Scientist: A phenylalanine sits in a loop beside a helix on this target, an O-methyltransferase from Flavobacteriaceae. The target's sequence is MNIYEINTTEHTLDILNNDAKKDFIRIGKGLVKSAFRPMQPIDFKHTYLPVSREQGQVMRQLIVENDCKTIVEFGTSFGISTIYLADAARQTSGKVVTTELLENKAEKATHNIEDAGLSDYVDVRIGDAMETLKHFDKPIDFLFLDGWKDLYLPLFKLLEPRFHKNTLIYADNMDMSGTHNYASYVLEKGNVYSTKSIHNGKAYLTKYL

The starting design, a 69-residue minibinder, is SEEERIHEEFLEFIRGLVNEFKRLRGSLSEEEIENFREEIRYLKEYALRKVPGGENAERMRELARQVLN

Predicted starting complex, target first:
Amino acid sequence: MNIYEINTTEHTLDILNNDAKKDFIRIGKGLVKSAFRPMQPIDFKHTYLPVSREQGQVMRQLIVENDCKTIVEFGTSFGISTIYLADAARQTSGKVVTTELLENKAEKATHNIEDAGLSDYVDVRIGDAMETLKHFDKPIDFLFLDGWKDLYLPLFKLLEPRFHKNTLIYADNMDMSGTHNYASYVLEKGNVYSTKSIHNGKAYLTKYL
Amino acid sequence: SEEERIHEEFLEFIRGLVNEFKRLRGSLSEEEIENFREEIRYLKEYALRKVPGGENAERMRELARQVLN
């Protein structure tokens, strides 16, 4: 990986992270329109909801240090986290499979991943993750959970047969409402999983023992 | 700064939403009230996650109290 590839990836991340600061306004507008029905993924159609740069760097480091080759992401959004994961996959000669419910987001993410120079390392799937990953059949080295929180546990269970010793699972948004069932599952299975809360409770890092 | 302006604009959206809730509350079902509370809880959690302290954080907490309590 040469200096021009490093600069292209970091430049794209800088642009996207800077634009994501406007999410404060996008979220307000989206939820005002939906205010008296349950929140749905469509209410976040225009928002990035990105990992922090610190979280992105940690995941990139974990993937490289553990030589993770098969990486699965739930929740592509506009591709910020996907770019961090794919940059690591470039270093391990691996690949990221990522899934996004909303076509507009998946299309923009594909474009952003291309701008970052990482298209060869990413497979973007559009649709319900329970369908797009239903037949996933490769051993999973790293799983990132950052999509709609109701699906964390169902999707984890769907993919669980593909875990192996030292599989890493990074679940974001653990400091927000809606993750209790997932948290209980991995914490109650302490003889199968080693789980720790990181980033001041914002994420869980789980390892298959 | 642009970030301060963006945060102020966000708080104005939420204040408007909270005021509309108070105006309509008598005509809302229990389910609609709870859905609105969940949206305000989400917005509070989001805002405090990004900007956990200072005057804007306290303003967000106060707006949320008007709905969640």
């Amino acid at each position: 990986m040469n200096i021009y590839e490093i600069n292209t990836t970091e430049h794209t991340l800088d642009i996207l992270n800077n634009d994501a600061k406007k999410d404060f306004i996008r979220i307000g507008k989206g939820l005002v329109k939906s205010a008296f029905r349950p929140m749905q993924p469509i209410d976040f159609k225009h928002t990035y909801l990105p990992v922090s740069r610190e979280q992105g760097q940690v995941m990139r480091q974990l993937i490289v240090e553990n030589d993770c080759k098969t990486i699965v992401e739930f929740g592509t959004s506009f591709g910020i986290s996907t770019i961090y994961l794919a940059d690591a996959a470039r270093q391990t000669s691996g690949k990221v499979v990522t899934t996004e419910l909303l076509e507009n987001k998946a299309e923009k993410a594909t474009h952003n991943i291309e701008d970052a120079g990482l298209s060869d390392y990413v497979d973007v799937r559009i649709g319900d993750a329970m369908e797009t990953l239903k037949h996933f059949d490769k051993p999973i080295d790293f799983l990132f959970l950052d999509g709609w929180k109701d699906l964390y546990l169902p999707l984890f269970k769907l993919l669980e047969p593909r875990f192996h010793k030292n599989t890493l699972i990074y679940a974001d948004n653990m400091d927000m409402s809606g993750t209790h069932n997932y948290a209980s599952y991995v914490l109650e299975k302490g003889n199968v999983y080693s789980t720790k809360s990181i980033h001041n409770g914002k994420a869980y890092l789980t390892k298959y023992l | 700064s642009e970030e301060e302006r963006i945060h102020e604009e966000f708080l104005e959206f939420i204040r408007g939403l909270v005021n509309e809730f108070k105006r309509l509350r008598g005509s809302l079902s229990e389910e609609e009230i709870e859905n609105f509370r969940e949206e305000i809880r989400y917005l509070k959690e989001y805002a405090l996650r990004k900007v956990p302290g200072g005057e804007n954080a306290e303003r967000m907490r106060e707006l949320a109290r008007q709905v969640l309590n």

Colleague: All structures and binding outcomes here are computed, with no experiment behind them. Each variant makes one substitution in the template, meaning the best design so far. The starting design has no reliably predicted position on the target.

Scientist: What does Glu45Tyr, in the binder's second helix, mean for predicted binding?

Colleague: Decline. An acid gives way to a large aromatic ring, but neither design docks convincingly, so contacts cannot explain the difference.

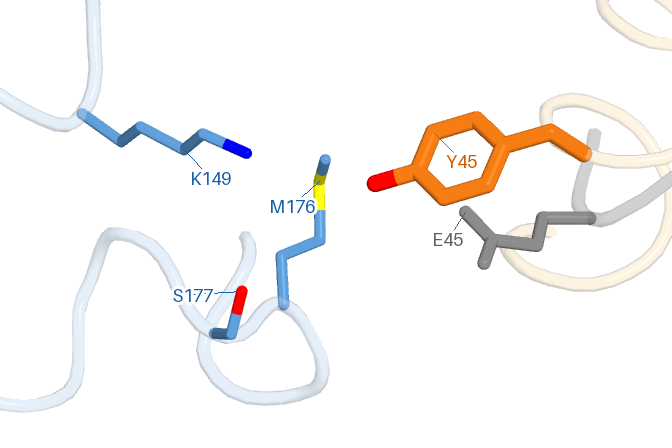
Glu45Tyr, with the old side chain in gray, the new one in orange, and target Lys149, Met176 and Ser177 in blue. These views use one predicted model apiece and draw its polar contacts as dashes; the discussion ignores those that don't recur across predictions.

Scientist: Is binding gained or reduced with Leu43Phe, in the same helix?

Colleague: Reduced, by prediction. The side chain stays hydrophobic and grows bulkier. With the binder's placement still uncertain, the cause remains open.

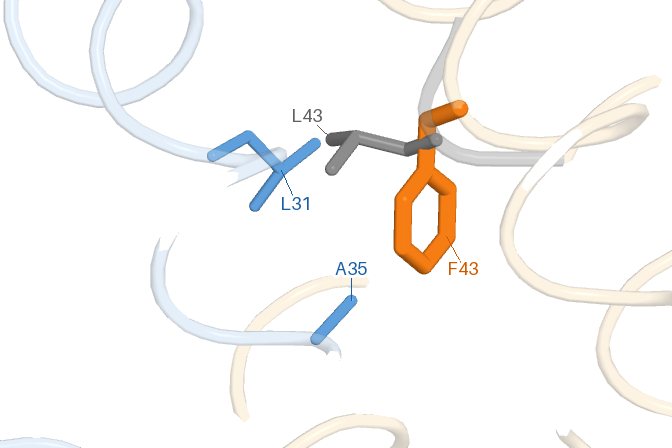
Leu43Phe, with the old binder laid onto the new pose, and target Leu31 and Ala35.

Scientist: What's the likely effect of Tyr46Asn, a turn further along?

Colleague: Likely a loss in binding. A small amide offers less packing surface than a ring, though there is no trustworthy complex to show whether that matters here.

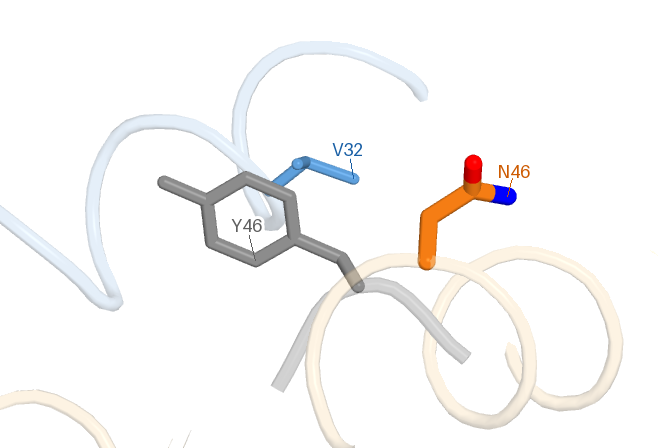
Tyr46Asn and target Val32, with the old binder superimposed on the new pose.

Scientist: Say what Tyr42Glu, also in the second helix, does to the interaction.

Colleague: It is predicted to loosen it. This trades an aromatic side chain for a negative charge, and the docking again stays unresolved. The starting design remains the template.

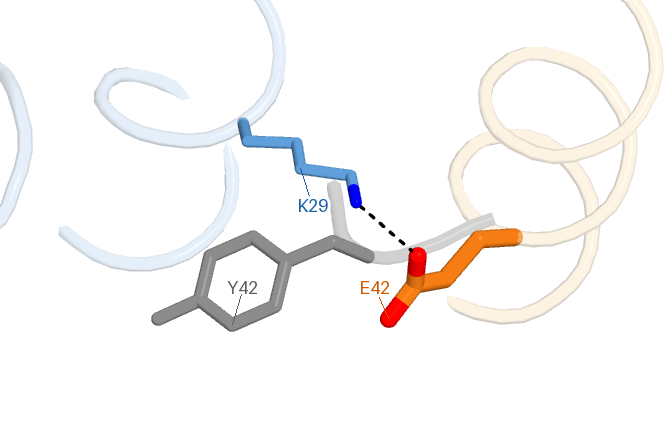
Tyr42Glu and target Lys29, with the old binder overlaid on the new pose.

Scientist: Does Glu39Gln, earlier in that helix, improve affinity?

Colleague: Yes, predicted affinity improves, and the binder now has a well-defined placement. Gln39 rests against target Leu31, Ala35 and Met39 and hydrogen-bonds to both the backbone and side chain of target Ser34. Glutamine is about the size of glutamate, but it is neutral and can donate hydrogen bonds. That probably suits a spot lined with hydrophobic groups and backbone oxygens. This variant becomes the template.

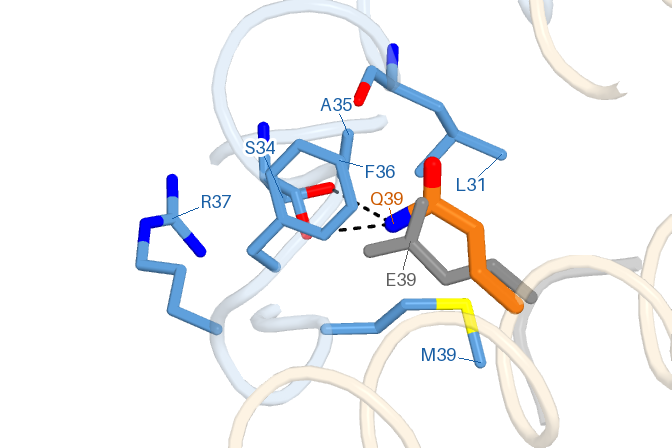
Glu39Gln with target Leu31, Ser34, Ala35 and Met39.

Scientist: Give me a verdict on the predicted consequence of Gln39Lys.

Colleague: Improvement. Lys39 keeps the packing against target Ala35 and Met39 and the hydrogen bond to the Ser34 backbone. It gives up target Leu31 and the Ser34 side chain, but adds a bond to the backbone of target Arg37. Lysine's long, positively charged side chain suits backbone carbonyls, which seems to outweigh having the like charge of Arg37 nearby. Lys39 is carried forward.

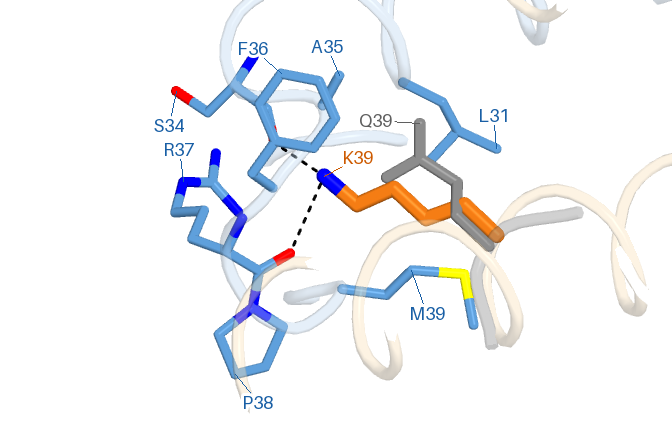
Gln39Lys with target Ser34, Ala35, Arg37 and Met39.

Scientist: Does Tyr46Ile gain binding or reduce it?

Colleague: It reduces modelled binding. Tyr46 lies against target Phe24, Ile27 and Leu49. Isoleucine keeps only Ile27 of these and picks up target Met176, while a salt bridge between binder Glu3 and target Lys21 disappears. The shorter, branched side chain probably cannot span the patch that the ring covers. The template keeps Tyr46.

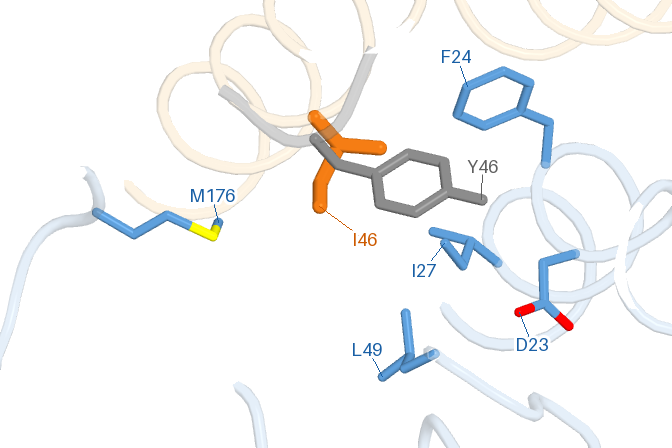
Tyr46Ile with target Phe24, Ile27, Leu49 and Met176.

Scientist: What is Glu38Tyr, in the second helix, likely to do?

Colleague: Likely no real change. Glu38 only grazes target Met39, whereas tyrosine packs against it. Extra contact at what appears to be the rim of the interface seems to be worth little, and the substitution is not kept.

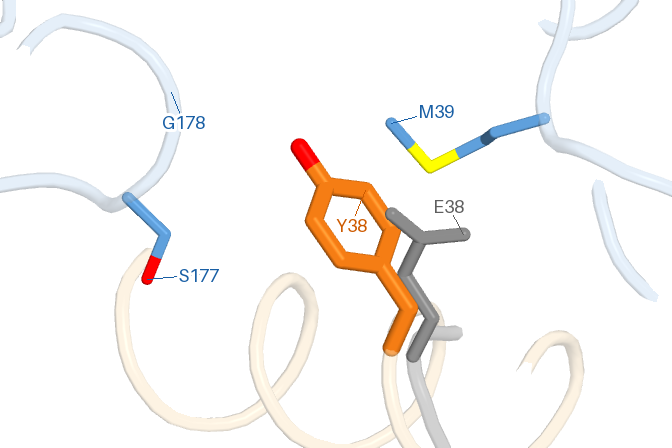
Glu38Tyr with target Met39, Ser177 and Gly178.

Scientist: Tell me what Phe10Trp, in the first helix, does to the interaction.

Colleague: It loosens the predicted interaction. Both rings pack against target Phe24, and tryptophan adds a hydrogen bond to that residue's backbone, so the contacts alone don't explain the loss. The larger ring may fit less comfortably against the target helix. Phe10 stays.

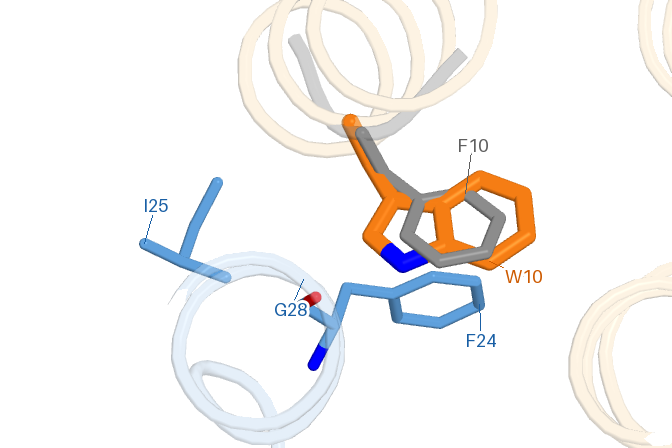
Phe10Trp with target Phe24, Ile25 and Gly28.

Scientist: Is affinity improved by Arg49Lys, late in the second helix?

Colleague: No, computed affinity drops. Arg49 forms salt bridges with target Asp172 and Asp175, packs against Asp175, Met176 and Lys202, and hydrogen-bonds to the Lys202 backbone. Lysine retains only the bridge to Asp175. Binder Glu45 also loses target Met176 and the Ser177 backbone, although binder Leu43 gains target Ile27. Charge alone is apparently not enough: arginine's broad guanidinium group can engage several partners at once. The template is unchanged.

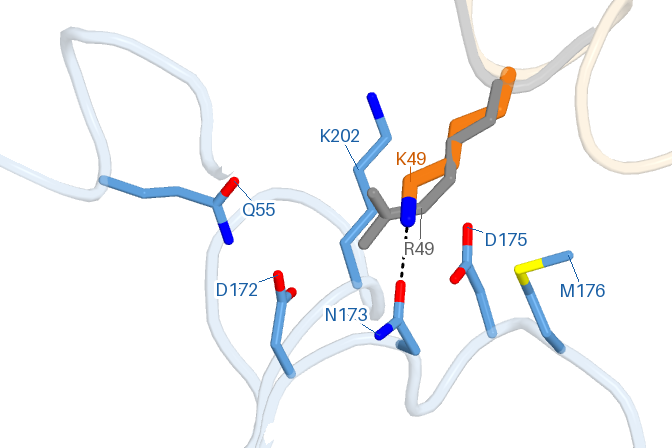
Arg49Lys with target Asp172, Asp175, Met176 and Lys202.

Scientist: Sum up Ala47Pro, in the same helix.

Colleague: A steep predicted decline. Ala47 only brushes target Phe24, yet with proline the whole binder loses its reliable placement. Proline lacks the backbone hydrogen that a helix needs for its internal bonding, so it probably distorts the segment carrying binder Tyr46 and Arg49. Alanine is retained.

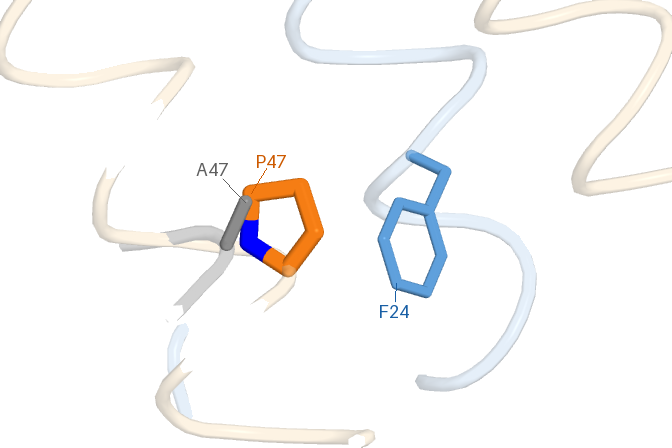
Ala47Pro with target Phe24.

Scientist: With Tyr42Phe, is binding gained or reduced?

Colleague: Neither; the prediction is about the same. Tyr42 sits against target Met39, Phe44 and Met176, and phenylalanine keeps those partners while adding target Leu31. This suggests that the ring does the work and the hydroxyl is dispensable. The template continues with tyrosine.

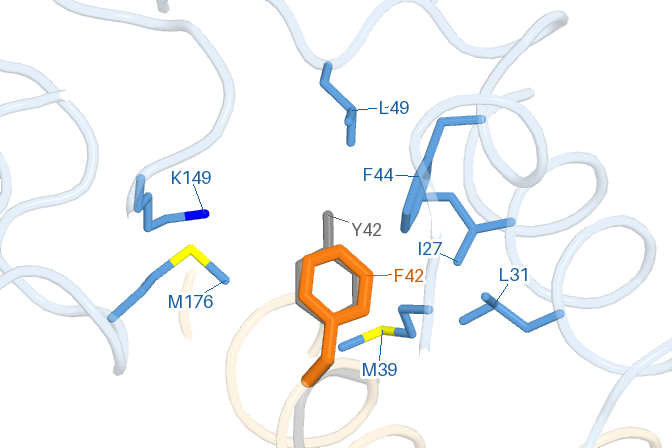
Tyr42Phe with target Leu31, Met39, Phe44 and Met176.

Scientist: What effect should I expect from Arg49Glu?

Colleague: Likely a loss in binding. The salt bridges to target Asp172 and Asp175 vanish, and glutamate makes only glancing contact with target Lys202. Binder Glu45 also lets go of target Met176 and Ser177. An acid is a poor partner for aspartates, and since lysine also falls short, this position seems to need arginine's shape as well as its charge. Arg49 stays.

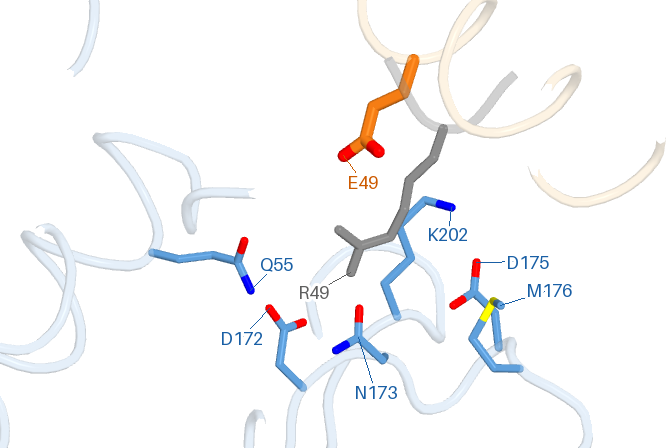
Arg49Glu with target Asp172, Asp175, Met176 and Lys202.

Scientist: Say what Phe13Ile, in the first helix, does to the interaction.

Colleague: It tightens the modelled interaction. Phe13 contacts target Gly28, Lys29 and Val32, while isoleucine keeps Gly28 and Lys29. Losing a contact does not itself explain a gain, but a more compact hydrophobic side chain may let the binder helix settle better against the target helix. Ile13 joins Lys39 in the template.

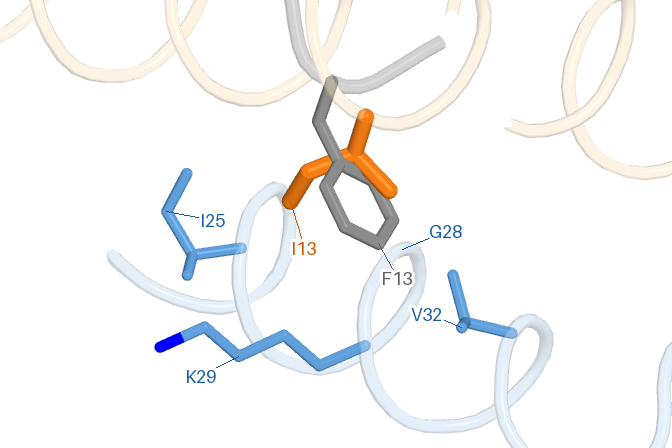
Phe13Ile with target Gly28, Lys29 and Val32.

Scientist: Does Phe10Val raise affinity?

Colleague: No, predicted affinity drops sharply. In this template Phe10 covers target Phe24 and Gly28, whereas valine touches Phe24 and Ile25. The salt bridges from binder Glu3 to target Lys21 and from binder Arg49 to target Asp172 are lost, as is Arg49's packing against target Lys202. New contacts from binder Tyr42 to target Ile27 and binder Ala47 to target Phe24 do not compensate.

Such scattered changes suggest that the binder shifts when the space over the target's glycine is left unfilled. With tryptophan also scoring worse, phenylalanine looks the best-fitting size, and it is kept.

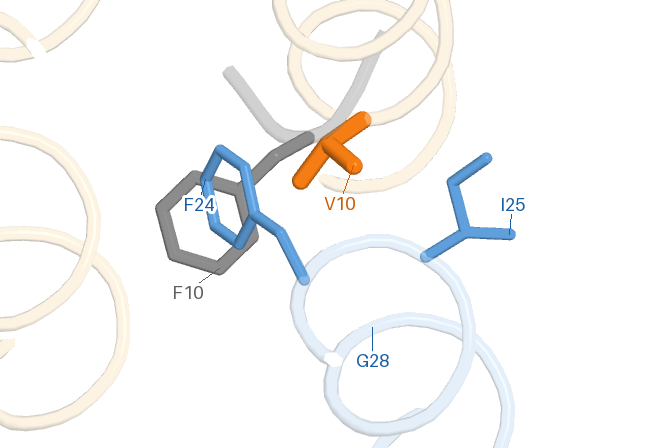
Phe10Val with target Phe24, Ile25 and Gly28.

Scientist: Briefly, what is the consequence of Leu28Phe, in the loop between those binder helices?

Colleague: A large predicted decline. Either side chain touches target Phe36, the loop phenylalanine you mention, but its other partners change: binder Leu24 loses contact and binder Phe21 gains it. The added bulk may disturb the way these residues cradle the target's ring, though the contacts hardly account for so large a drop. Leu28 remains.

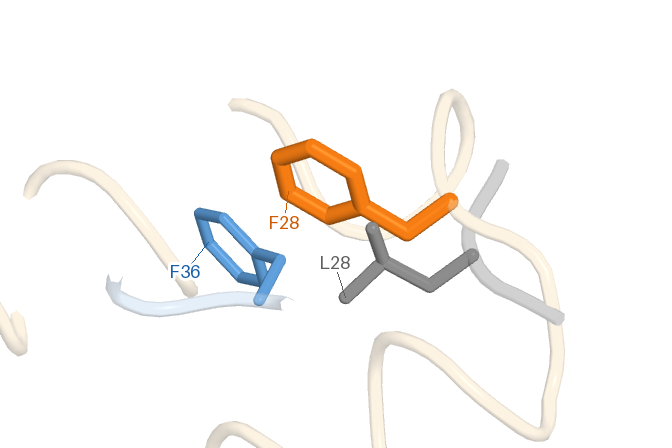
Leu28Phe with target Phe36.

Scientist: Is binding gained or reduced with Leu17Gly, in the first helix?

Colleague: Gained, and by a wide margin in the prediction. Leu17 presses against target Val32, which glycine scarcely reaches. Binder Ile13 now takes up Val32, binder Lys39 gains a hydrogen bond to the target Ser34 side chain, and binder Leu43 meets target Ile27. In exchange, binder Glu45 loses its bond to the target Ser177 backbone, and binder Arg49 its bridge to target Asp172.

Glycine usually costs a helix some stability, but here leucine may act as a spacer whose removal lets the surrounding surfaces close up. Gly17 goes into the template.

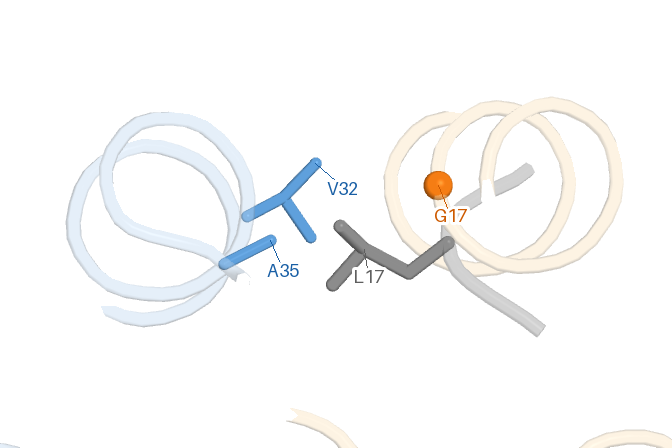
Leu17Gly with target Val32 and Ala35.

Scientist: What's the likely effect of Leu43Tyr?

Colleague: Likely a heavy loss in binding. Tyrosine keeps leucine's packing against target Ile27 and Leu31 and adds hydrogen bonds to their backbones. The binder's own Phe36 gains target Leu31, and binder Glu45 gains target Met176 and the Ser177 backbone. However, binder Ile13 comes away from target Lys29 and Val32, and binder Tyr42 from target Leu31. The ring probably wedges the helices apart, at a cost that new hydrogen bonds cannot repay. Leu43 stays.

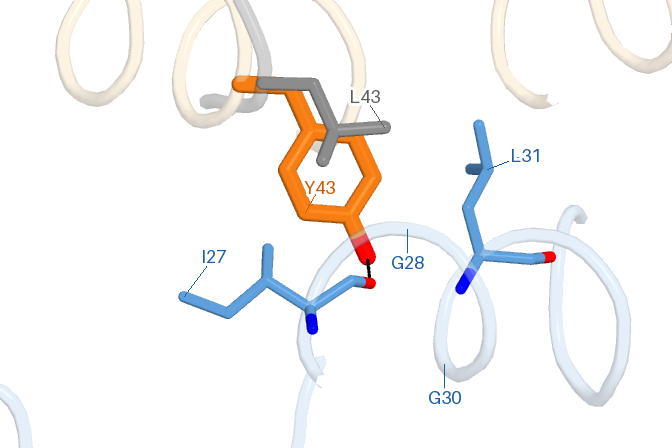
Leu43Tyr with target Ile27, Gly28, Gly30 and Leu31.

Scientist: Which design comes out best overall?

Colleague: The one carrying Phe13Ile, Leu17Gly and Glu39Lys, the last reached through glutamine. Its predicted binding is far better than that of the starting design, and its interface is modelled with confidence. Its sequence is SEEERIHEEFLEIIRGGVNEFKRLRGSLSEEEIENFREKIRYLKEYALRKVPGGENAERMRELARQVLN

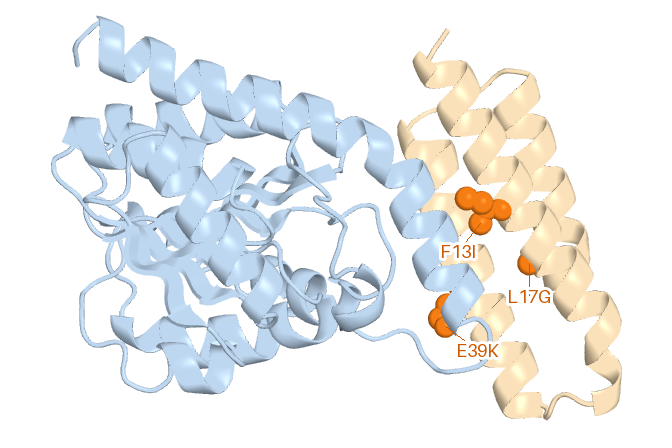
The whole final complex, with the target in pale blue, the binder in pale orange, and the side chains that differ from the start as orange spheres.

Scientist: What does this target want from a binder?

Colleague: The predictions favor closely sized hydrophobic side chains along the target helix from Phe24 to Val32. On the binder, that means Phe10, Ile13, Leu43 and Tyr46, with glycine leaving room at position 17. Binder position 42 takes either tyrosine or phenylalanine against target Met39, Phe44 and Met176. The target's Phe36 is held by a cluster that includes binder Phe21, Leu24, Leu28 and Phe36.

They also favor two polar anchors. One is a hydrogen-bond donor at binder position 39, preferably lysine, facing the backbone of target Ser34 and Arg37. The other is arginine at binder position 49, which in the final design engages target Asn173 and Asp175.

On the binder, they argue against acids at 39 and 49, proline at 47, the smaller side chains tried at 46, and either tryptophan or valine at 10. They also disfavor leucine at 17 and aromatic rings at 13, 28 and 43, where extra bulk seems to spoil the fit of neighboring residues.